Designing an antibody Fv against a DUF2383 domain-containing protein

The target is a DUF2383 domain-containing protein from Gemmatimonadota, or possibly one domain of it: MTSAVQDVKSRIDAIEQSYEFFLAYAAQGLTTDEGAKSGADLRDFLAKMEGALDGLAEAVEEAVGPAEPEAPWREMVDVVRADAGAALAAIRLVSAQAGVSSRLIDNLNANIHLRALLTDLFLVDELVG

The starting heavy and light chains, each numbered sequentially, are: VH: QVQLQESGPGLVKPSETLSLTCTVSGFDVSYFMVHWVRQAPGKGLEWLGVILTEIFSAYNTPFTSRLTISVDTSKNQFSLKLSSVTAADTAVYYCARERFLVFDHWGQGTLVTVSS VL: EIVLTQSPDFQSVTPKEKVTITCRASQSLDDDLHWYQQKPDQSPKLLIKHTSILMSGIPSRFSGSGSGTDFTLTINSLEAEDAATYYCQQLDGIVYTFGQGTKLEIK

Modelled complex:
């Protein structure tokens, strides 16, 4: 496994771990993250998700290979770039809120841009490497 | 390599508590939702519940009064306790890891028989 | 709660035949339907995730399709080793459910 493939796998793991936490947080019925036991963890996972999304398409492009990728992979990298950018905007908006409720995270989990990115990664995770 | 292994008594008397442990390796139990699923002989798969560290647990509705799932992160283990068992609780019990909403790795399963 | 109903419950099949198993959901799932294979005396194995994504190491004769409430698992040319019980599975919130299973046996 090349270091480029390892970087993609590490980013996908970070995205998955953050999303799993978001599912659990959404189920807790909290009105705010301030003072909640899981609130500090929520902020850590929002930051982890943001870090993994930033530059994700470039990481995938490098992992596919140093030669020109075949057209299907090139198109998929473009899809990931668009979806990761849109998902990142949603993550940053939520992170910017002074209080983050379970309901807000539930809405984030249902966000079409985040869902589109996850769908891309279900496929990329299986095929890269 | 991700591995999960169930352990515990294979025979439990009616009205007593069924207790199982899942020992995991190849991942840190603190960062994944981990599940218990069972299968009565000749029957289908039945989801029992899930835990994510100390933060969250949830149980299938028929089991909410009898089932406790717990985790020991220092041992990389999670456990199941099912109280007041009857013959209907005889099953193969599986532990499983969730990744991206699917059960990507399963233990080998352990048969627990509820009998006098 | 979402109910998954598989069809058929049981099918006796001949090698090389095309086999189709269906899973119907009581509510729309988009593409969040997954398939597991369980061979006799073994634990379940994830076969297809998110409707149509074949797991690494699974033969290409397996495929999945569908959307909304109706999903299918197809084995295009059955092999003897495919004799197993097949389960669909979904997640709604944090509640996981399985279909009742479809058992395939070789004639």
């Amino acid at each position: 496994m090349t270091s480029a493939v390892q970087d993609v796998k590490s980013r996908i793991d970070a995205i998955e771990q953050s999303y799993e936490f978001f599912l659990a947080y959404a189920a807790q019925g909290l009105t705010t993250d301030e003072g909640a036991k899981s609130g500090a963890d929520l902020r850590d996972f929002l930051a982890k998700m943001e870090g993994a999304l930033d530059g994700l398409a470039e990481a995938v492009e490098e992992a596919v290979g140093p030669a020109e990728p075949e057209a299907p992979w090139r198109e998929m990298v473009d899809v990931v770039r668009a979806d990761a950018g849109a998902a990142l905007a949603a993550i940053r908006l939520v992170s910017a809120q002074a209080g983050v409720s379970s309901r807000l995270i539930d809405n984030l989990n249902a966000n079409i841009h985040l869902r589109a990115l996850l769908t891309d990664l279900f496929l990329v995770d299986e095929l890269v490497g | 390599q991700v591995q999960l292994q169930e352990s515990g008594p294979g025979l439990v008397k009616p009205s007593e508590t069924l207790s199982l442990t899942c020992t995991v390796s190849g991942f840190d139990v603190s960062y994944f939702m981990v599940h218990w699923v069972r299968q009565a002989p000749g029957k289908g798969l039945e989801w029992l519940g899930v835990i994510l560290t100390e933060i969250f647990s949830a149980y299938n509705t028929p089991f909410t009064s009898r089932l406790t799932i717990s985790v020991d992160t220092s041992k990389n283990q999670f456990s199941l306790k099912l109280s007041s068992v009857t013959a209907a609780d005889t099953a193969v019990y599986y532990c499983a890891r969730e990744r991206f909403l699917v059960f990507d790795h399963w233990g080998q399963g352990t048969l627990v028989t509820v009998s006098s | 709660e979402i109910v998954l109903t598989q069809s058929p419950d049981f099918q006796s099949v001949t090698p090389k035949e095309k086999v189709t198993i269906t899973c119907r959901a009581s509510q729309s799932l988009d593409d969040d339907l997954h398939w597991y294979q369980q061979k006799p005396d073994q634990s379940p194995k994830l076969l297809i995730k998110h409707t149509s994504i074949l797991m690494s190491g699974i033969p290409s004769r397996f495929s999945g399709s569908g959307s909304g409430t109706d999903f299918t698992l197809t084995i295009n040319s059955l092999e003897a080793e495919d004799a197993a019980t097949y389960y669909c599975q979904q997640l709604d919130g944090i509640v996981y459910t399985f279909g009742q299973g479809t058992k395939l046996e070789i004639k």

All structures and effects described here are computed predictions, untested by experiment.

Light I53 rests against target F122, and light L54 grazes target E126. Is mutating I to R at light position 53, with L to I at 54, enhancing, neutral or detrimental? Strongly detrimental to predicted affinity. No reliable pose emerges, but a charge may be unwelcome beside the aromatic F122.

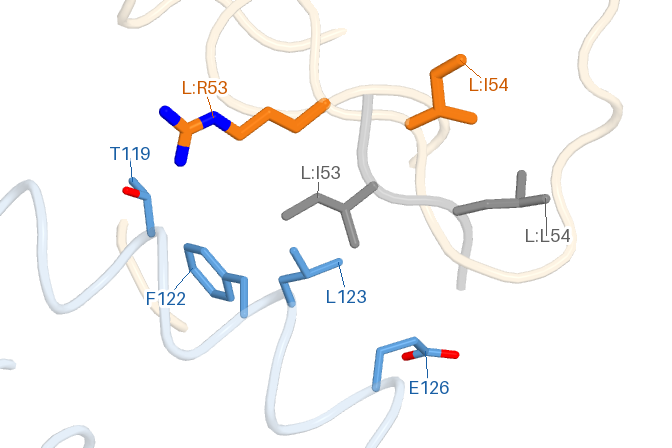
Light I to R at 53 and L to I at 54, with old side chains gray, new ones orange, and target T119, F122, L123 and E126 blue. These views use one predicted model apiece and draw its polar contacts as dashes; the text goes by what most predictions agree on, which may be fewer bonds.

Heavy M33 lies against target E20 and A24. In what direction, if any, does M to L at position 33 move binding? Predicted binding stays put, so the start remains the working design. Leucine keeps E20 and trades A24 for target L23, apparently an even exchange of nonpolar contact.

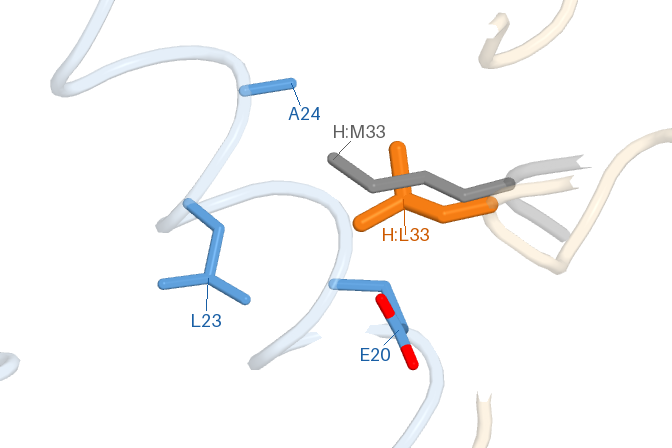
Heavy M to L at 33, with target E20, L23 and A24.

What would you expect from I to E at light position 53, the neighbor of target F122? Expect much weaker binding. The pose is uncertain, but glutamate, like arginine, probably suits this hydrophobic spot poorly.

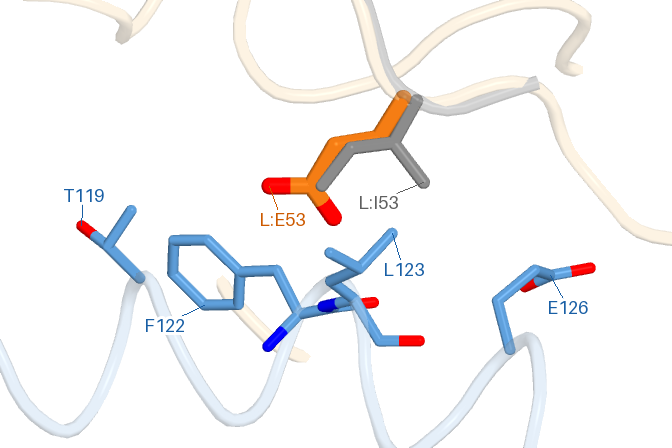
Light I to E at 53, laid onto the earlier pose, near target F122 and E126.

Heavy I55 touches target F21, and light I53 touches target F122. How would you classify I to V at heavy position 55 with I to F at light position 53? Detrimental, by prediction. Both contacts survive and the phenylalanine adds target L123, but light K49 loses its salt bridge to target E126, and light S56 its backbone hydrogen bond there. These losses may outweigh gains elsewhere, though neither mutation can be singled out.

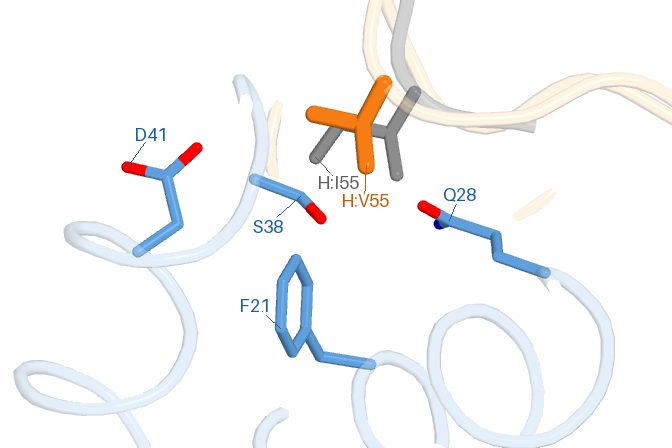
Heavy I to V at 55, with target F21, Q28, S38 and D41.

Light M55 only brushes target E126. Which way does M to Y at position 55 shift binding? Neither way, in the model. Tyrosine is just as peripheral, which probably explains the indifference.

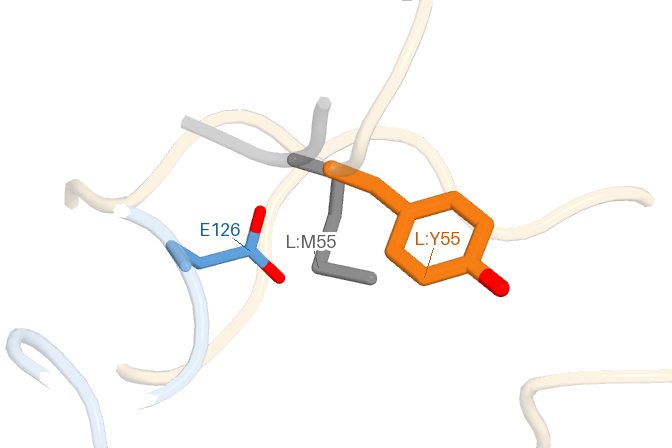
Light M to Y at 55, with target E126.

Heavy F100, in CDR-H3, nestles among target I12, E16 and F122. What should follow from F to H at position 100? Much weaker binding is expected. There is no dependable pose to inspect, but a smaller, more polar ring plausibly fills this partly hydrophobic site less well.

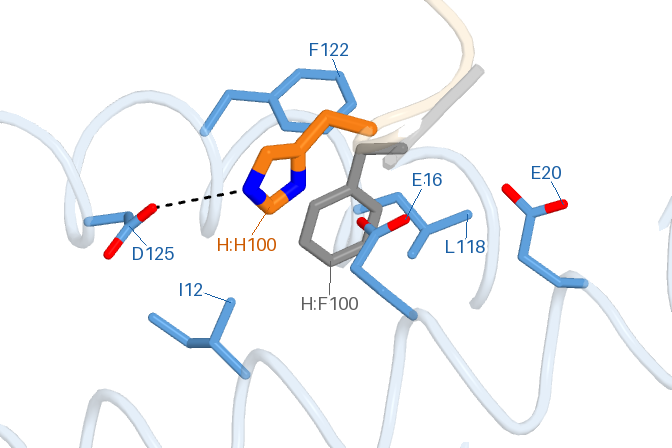
Heavy F to H at 100, near target I12, E16 and F122.

Heavy F32 leans on target E16, and light S56 hydrogen-bonds to target E126. Does F to N at heavy position 32, with S to I at light position 56, help, hurt or do nothing? It hurts predicted affinity. The pose is unresolved, and losing either the ring or the hydroxyl could be responsible.

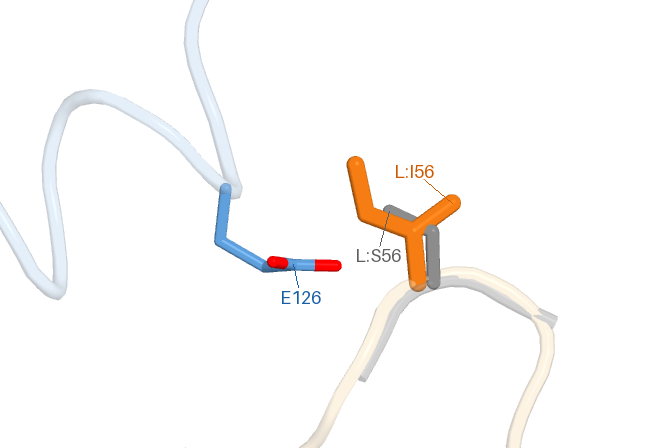
Light S to I at 56, laid onto the earlier pose, with target E126.

Heavy Y31 sits against target Q17, and heavy I55 against target F21. Where does binding go with Y to N at position 31 and I to N at 55? Sharply upward, the model predicts, and this becomes the working design. Heavy N31 makes a backbone hydrogen bond with Q17, while heavy N55 has no lasting contact. The pose shifts: heavy T53 meets F21 and hydrogen-bonds to target D41, and heavy L52 reaches target E20, while light D32 and I53 release target R115 and F122. The smaller, polar side chains may let the heavy loops settle better, but the credit belongs to the pair.

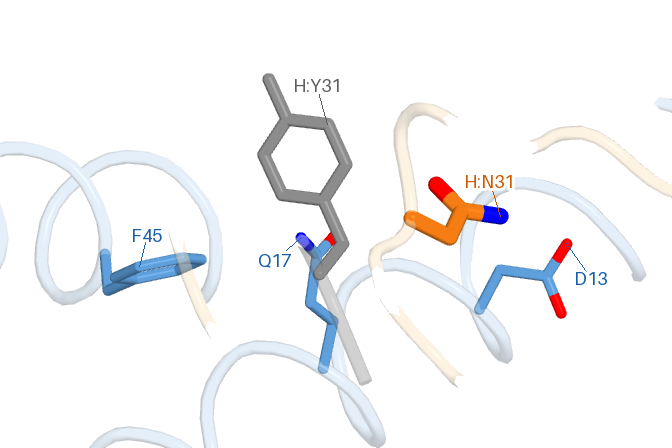
Heavy Y to N at 31, with target D13, Q17 and F45.

Light D32 now skims target F122, while light I94 covers target E20, L23 and A24. What would you expect from D to I at position 32 with I to M at 94? Expect weaker binding. Light I32 hardly reaches target R115 and methionine keeps the same partners, so the contacts leave the decline unexplained.

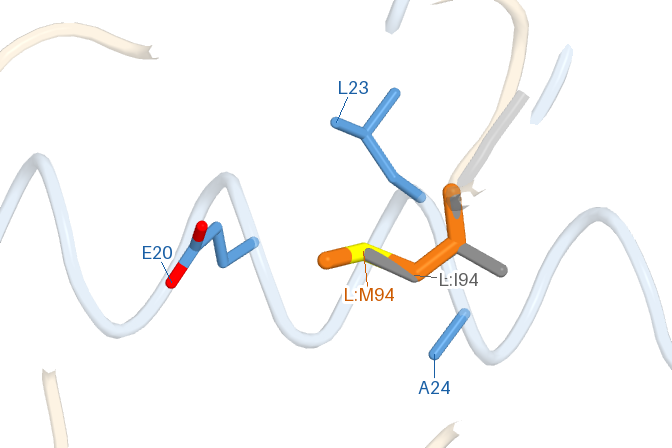
Light I to M at 94, with target E20, L23 and A24.

Heavy R99 forms salt bridges with target D13 and D125. Is R to K at position 99 enhancing, neutral or detrimental? Neutral in the prediction, so arginine stays. Lysine holds both bridges and adds one to target E16, suggesting that either positive side chain suits this acidic patch.

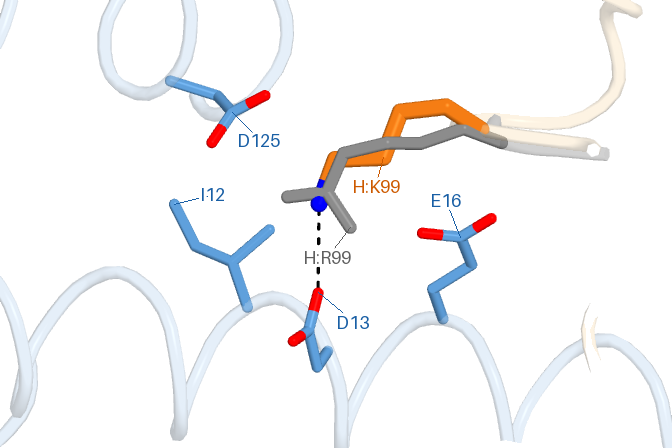
Heavy R to K at 99, near target D13, E16 and D125.

Heavy F32 now makes only glancing contact with target Q17. In what direction does F to R at position 32 move binding? Upward, as computed, and the mutation joins the working design. Arginine lies along target D13 and forms salt bridges with it and target E16, while heavy R99 moves its D13 bridge to E16. An underused ring has seemingly given way to a complementary charge.

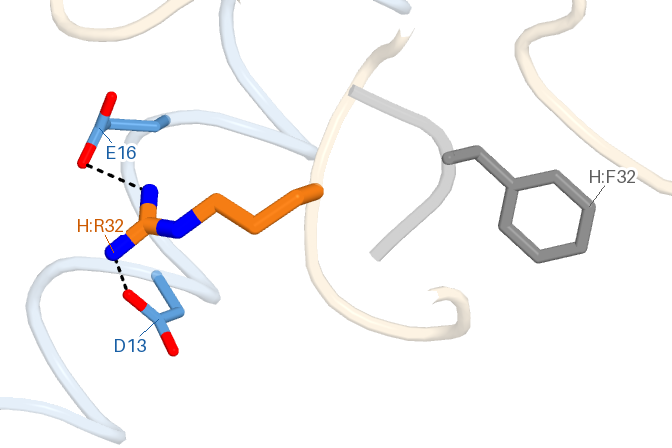
Heavy F to R at 32, the old binder laid onto the new pose, with target D13 and E16.

Heavy E98 sits near the like charges of target E16 and E20. What should E to Q at position 98 do? Expect roughly unchanged binding, and the working design keeps glutamate. Glutamine removes the charge and hydrogen-bonds to E20, so the contacts do not explain the lack of gain.

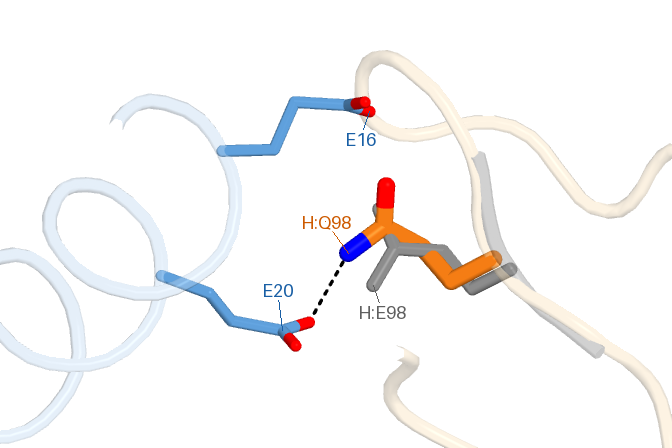
Heavy E to Q at 98, with target E16 and E20.

Heavy N55 is just within reach of target K37. How would you classify N to E at position 55? Neutral for predicted affinity, and it is not kept. Glutamate also only grazes K37, apparently too loosely to form a salt bridge.

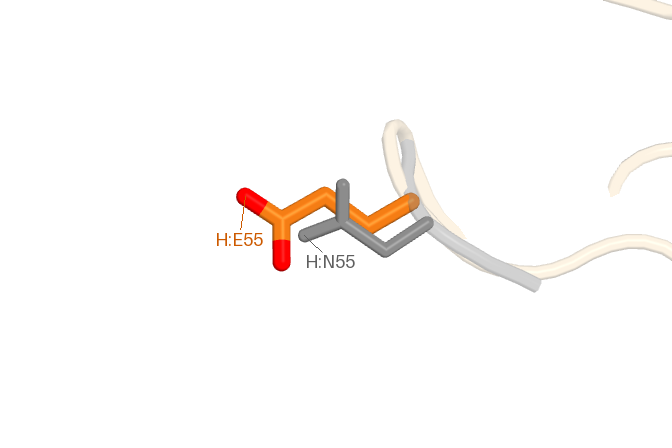
Heavy N to E at 55, with no target residue close enough to draw.

Light I94, in CDR-L3, presses on target E20, L23 and A24. Which way does I to M at position 94, by itself, move binding? Steeply downward, in the model. The partners are unchanged and offer no explanation, though the branched, less flexible isoleucine may fit this helix better.

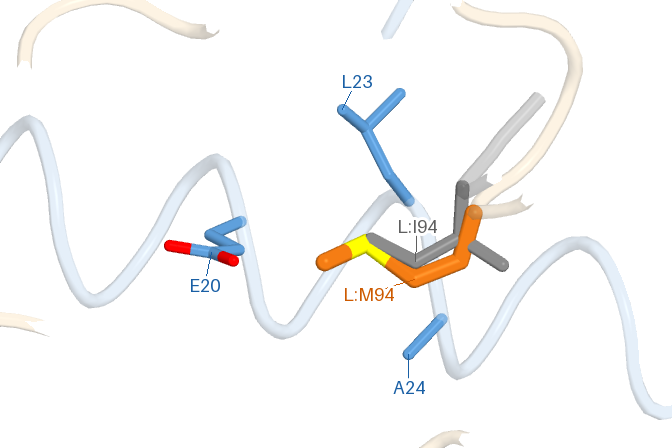
Light I to M at 94, beside target E20, L23 and A24.

Heavy F100 now contacts target I12, E16, L121, F122 and D125. What would you expect from F to E at position 100? Expect weaker binding. Glutamate still touches E16 and F122 and keeps a backbone hydrogen bond to E16, but loses the other packing and brings negative charge near E16 and D125. As with histidine, the site seems to miss a large hydrophobic ring.

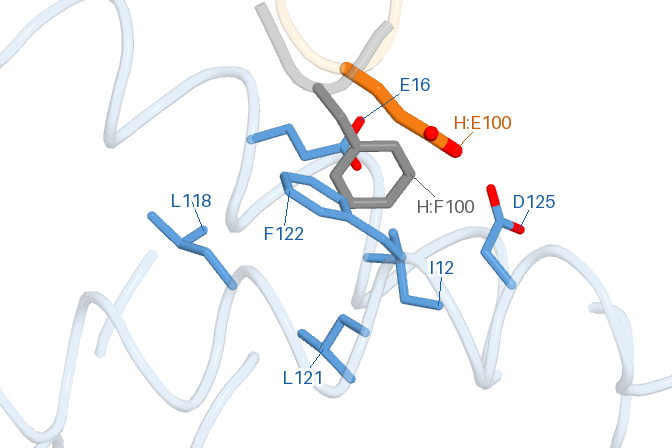
Heavy F to E at 100, near target I12, E16, F122 and D125.

Heavy R32 pairs with target D13 and E16, and heavy L101 rests on target Y19. Is R to W at position 32, with L to K at 101, enhancing, neutral or detrimental? Severely detrimental, by prediction. Tryptophan merely brushes target D13 and Q17, lysine scarcely meets Y19, and heavy R99 and F100 lose their bonds to E16. Lost charge pairing and lost packing could both contribute.

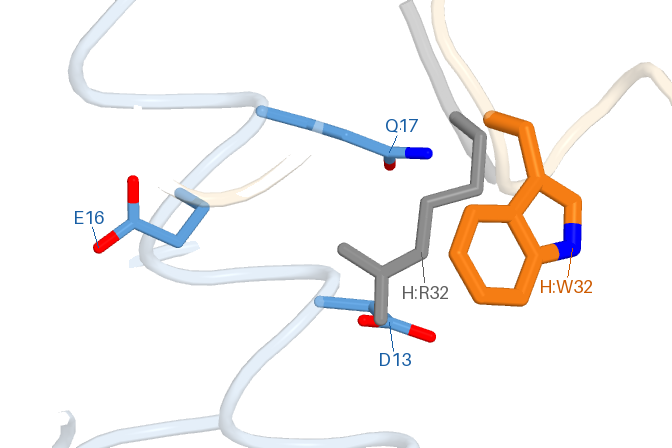
Heavy R to W at 32, with target D13, E16 and Q17.

Heavy R99 bridges target E16 and D125, while light G93 lies at the edge of target L23. Where does binding go with R to Y at heavy position 99 and G to L at light position 93? Downward, the model predicts. Tyrosine meets target F122 and hydrogen-bonds to D125, and leucine reaches target A27. However, the salt bridges vanish, light H50 leaves F122, and light Y96 loses its hydrogen bond to target E20. The new packing probably fails to repay these losses, with neither mutation isolated as the cause.

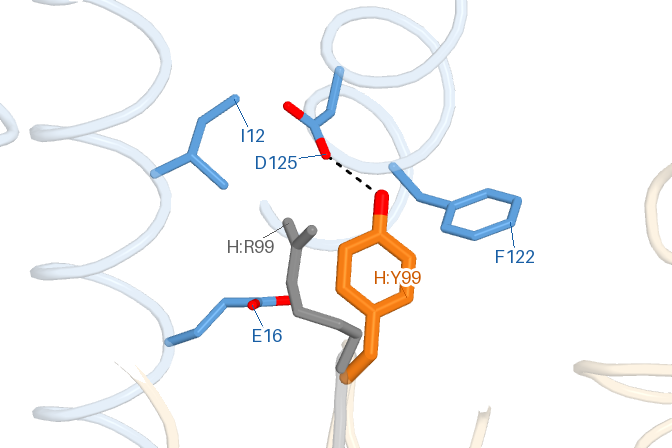
Heavy R to Y at 99, near target E16, F122 and D125.

The best design overall, predicted to bind far better than the start, carries Y to N at heavy position 31, F to R at 32 and I to N at 55: VH: QVQLQESGPGLVKPSETLSLTCTVSGFDVSNRMVHWVRQAPGKGLEWLGVILTENFSAYNTPFTSRLTISVDTSKNQFSLKLSSVTAADTAVYYCARERFLVFDHWGQGTLVTVSS VL: EIVLTQSPDFQSVTPKEKVTITCRASQSLDDDLHWYQQKPDQSPKLLIKHTSILMSGIPSRFSGSGSGTDFTLTINSLEAEDAATYYCQQLDGIVYTFGQGTKLEIK

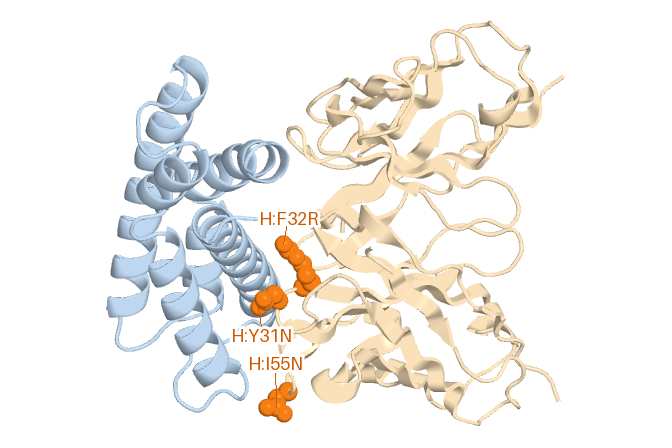
The final complex, with the target pale blue, the binder pale orange and the mutated side chains as orange spheres.

The predictions favor positive charge facing target D13, E16 and D125: arginine at heavy 32, and arginine or lysine at heavy 99. They favor hydrophobic side chains alongside, with phenylalanine at heavy 100 against target I12, L121 and F122, isoleucine at light 94 against target L23 and A24, and probably leucine at heavy 101 against target Y19. Asparagines at heavy 31 and 55 are favored as a pair, in a pose where heavy L52, T53 and F56 gather around target F21. Heavy T53, light Y96 and light D30 add polar links to target D41, E20 and R115, respectively.

The substitutions tried alone at heavy 33, 55 and 98 and light 55 make little predicted difference. The predictions argue against a polar or acidic residue at heavy 100, methionine at light 94 and, at least in the starting pose, a charge at light 53. They also disfavor the combinations that trade a salt-bridging arginine for an aromatic ring.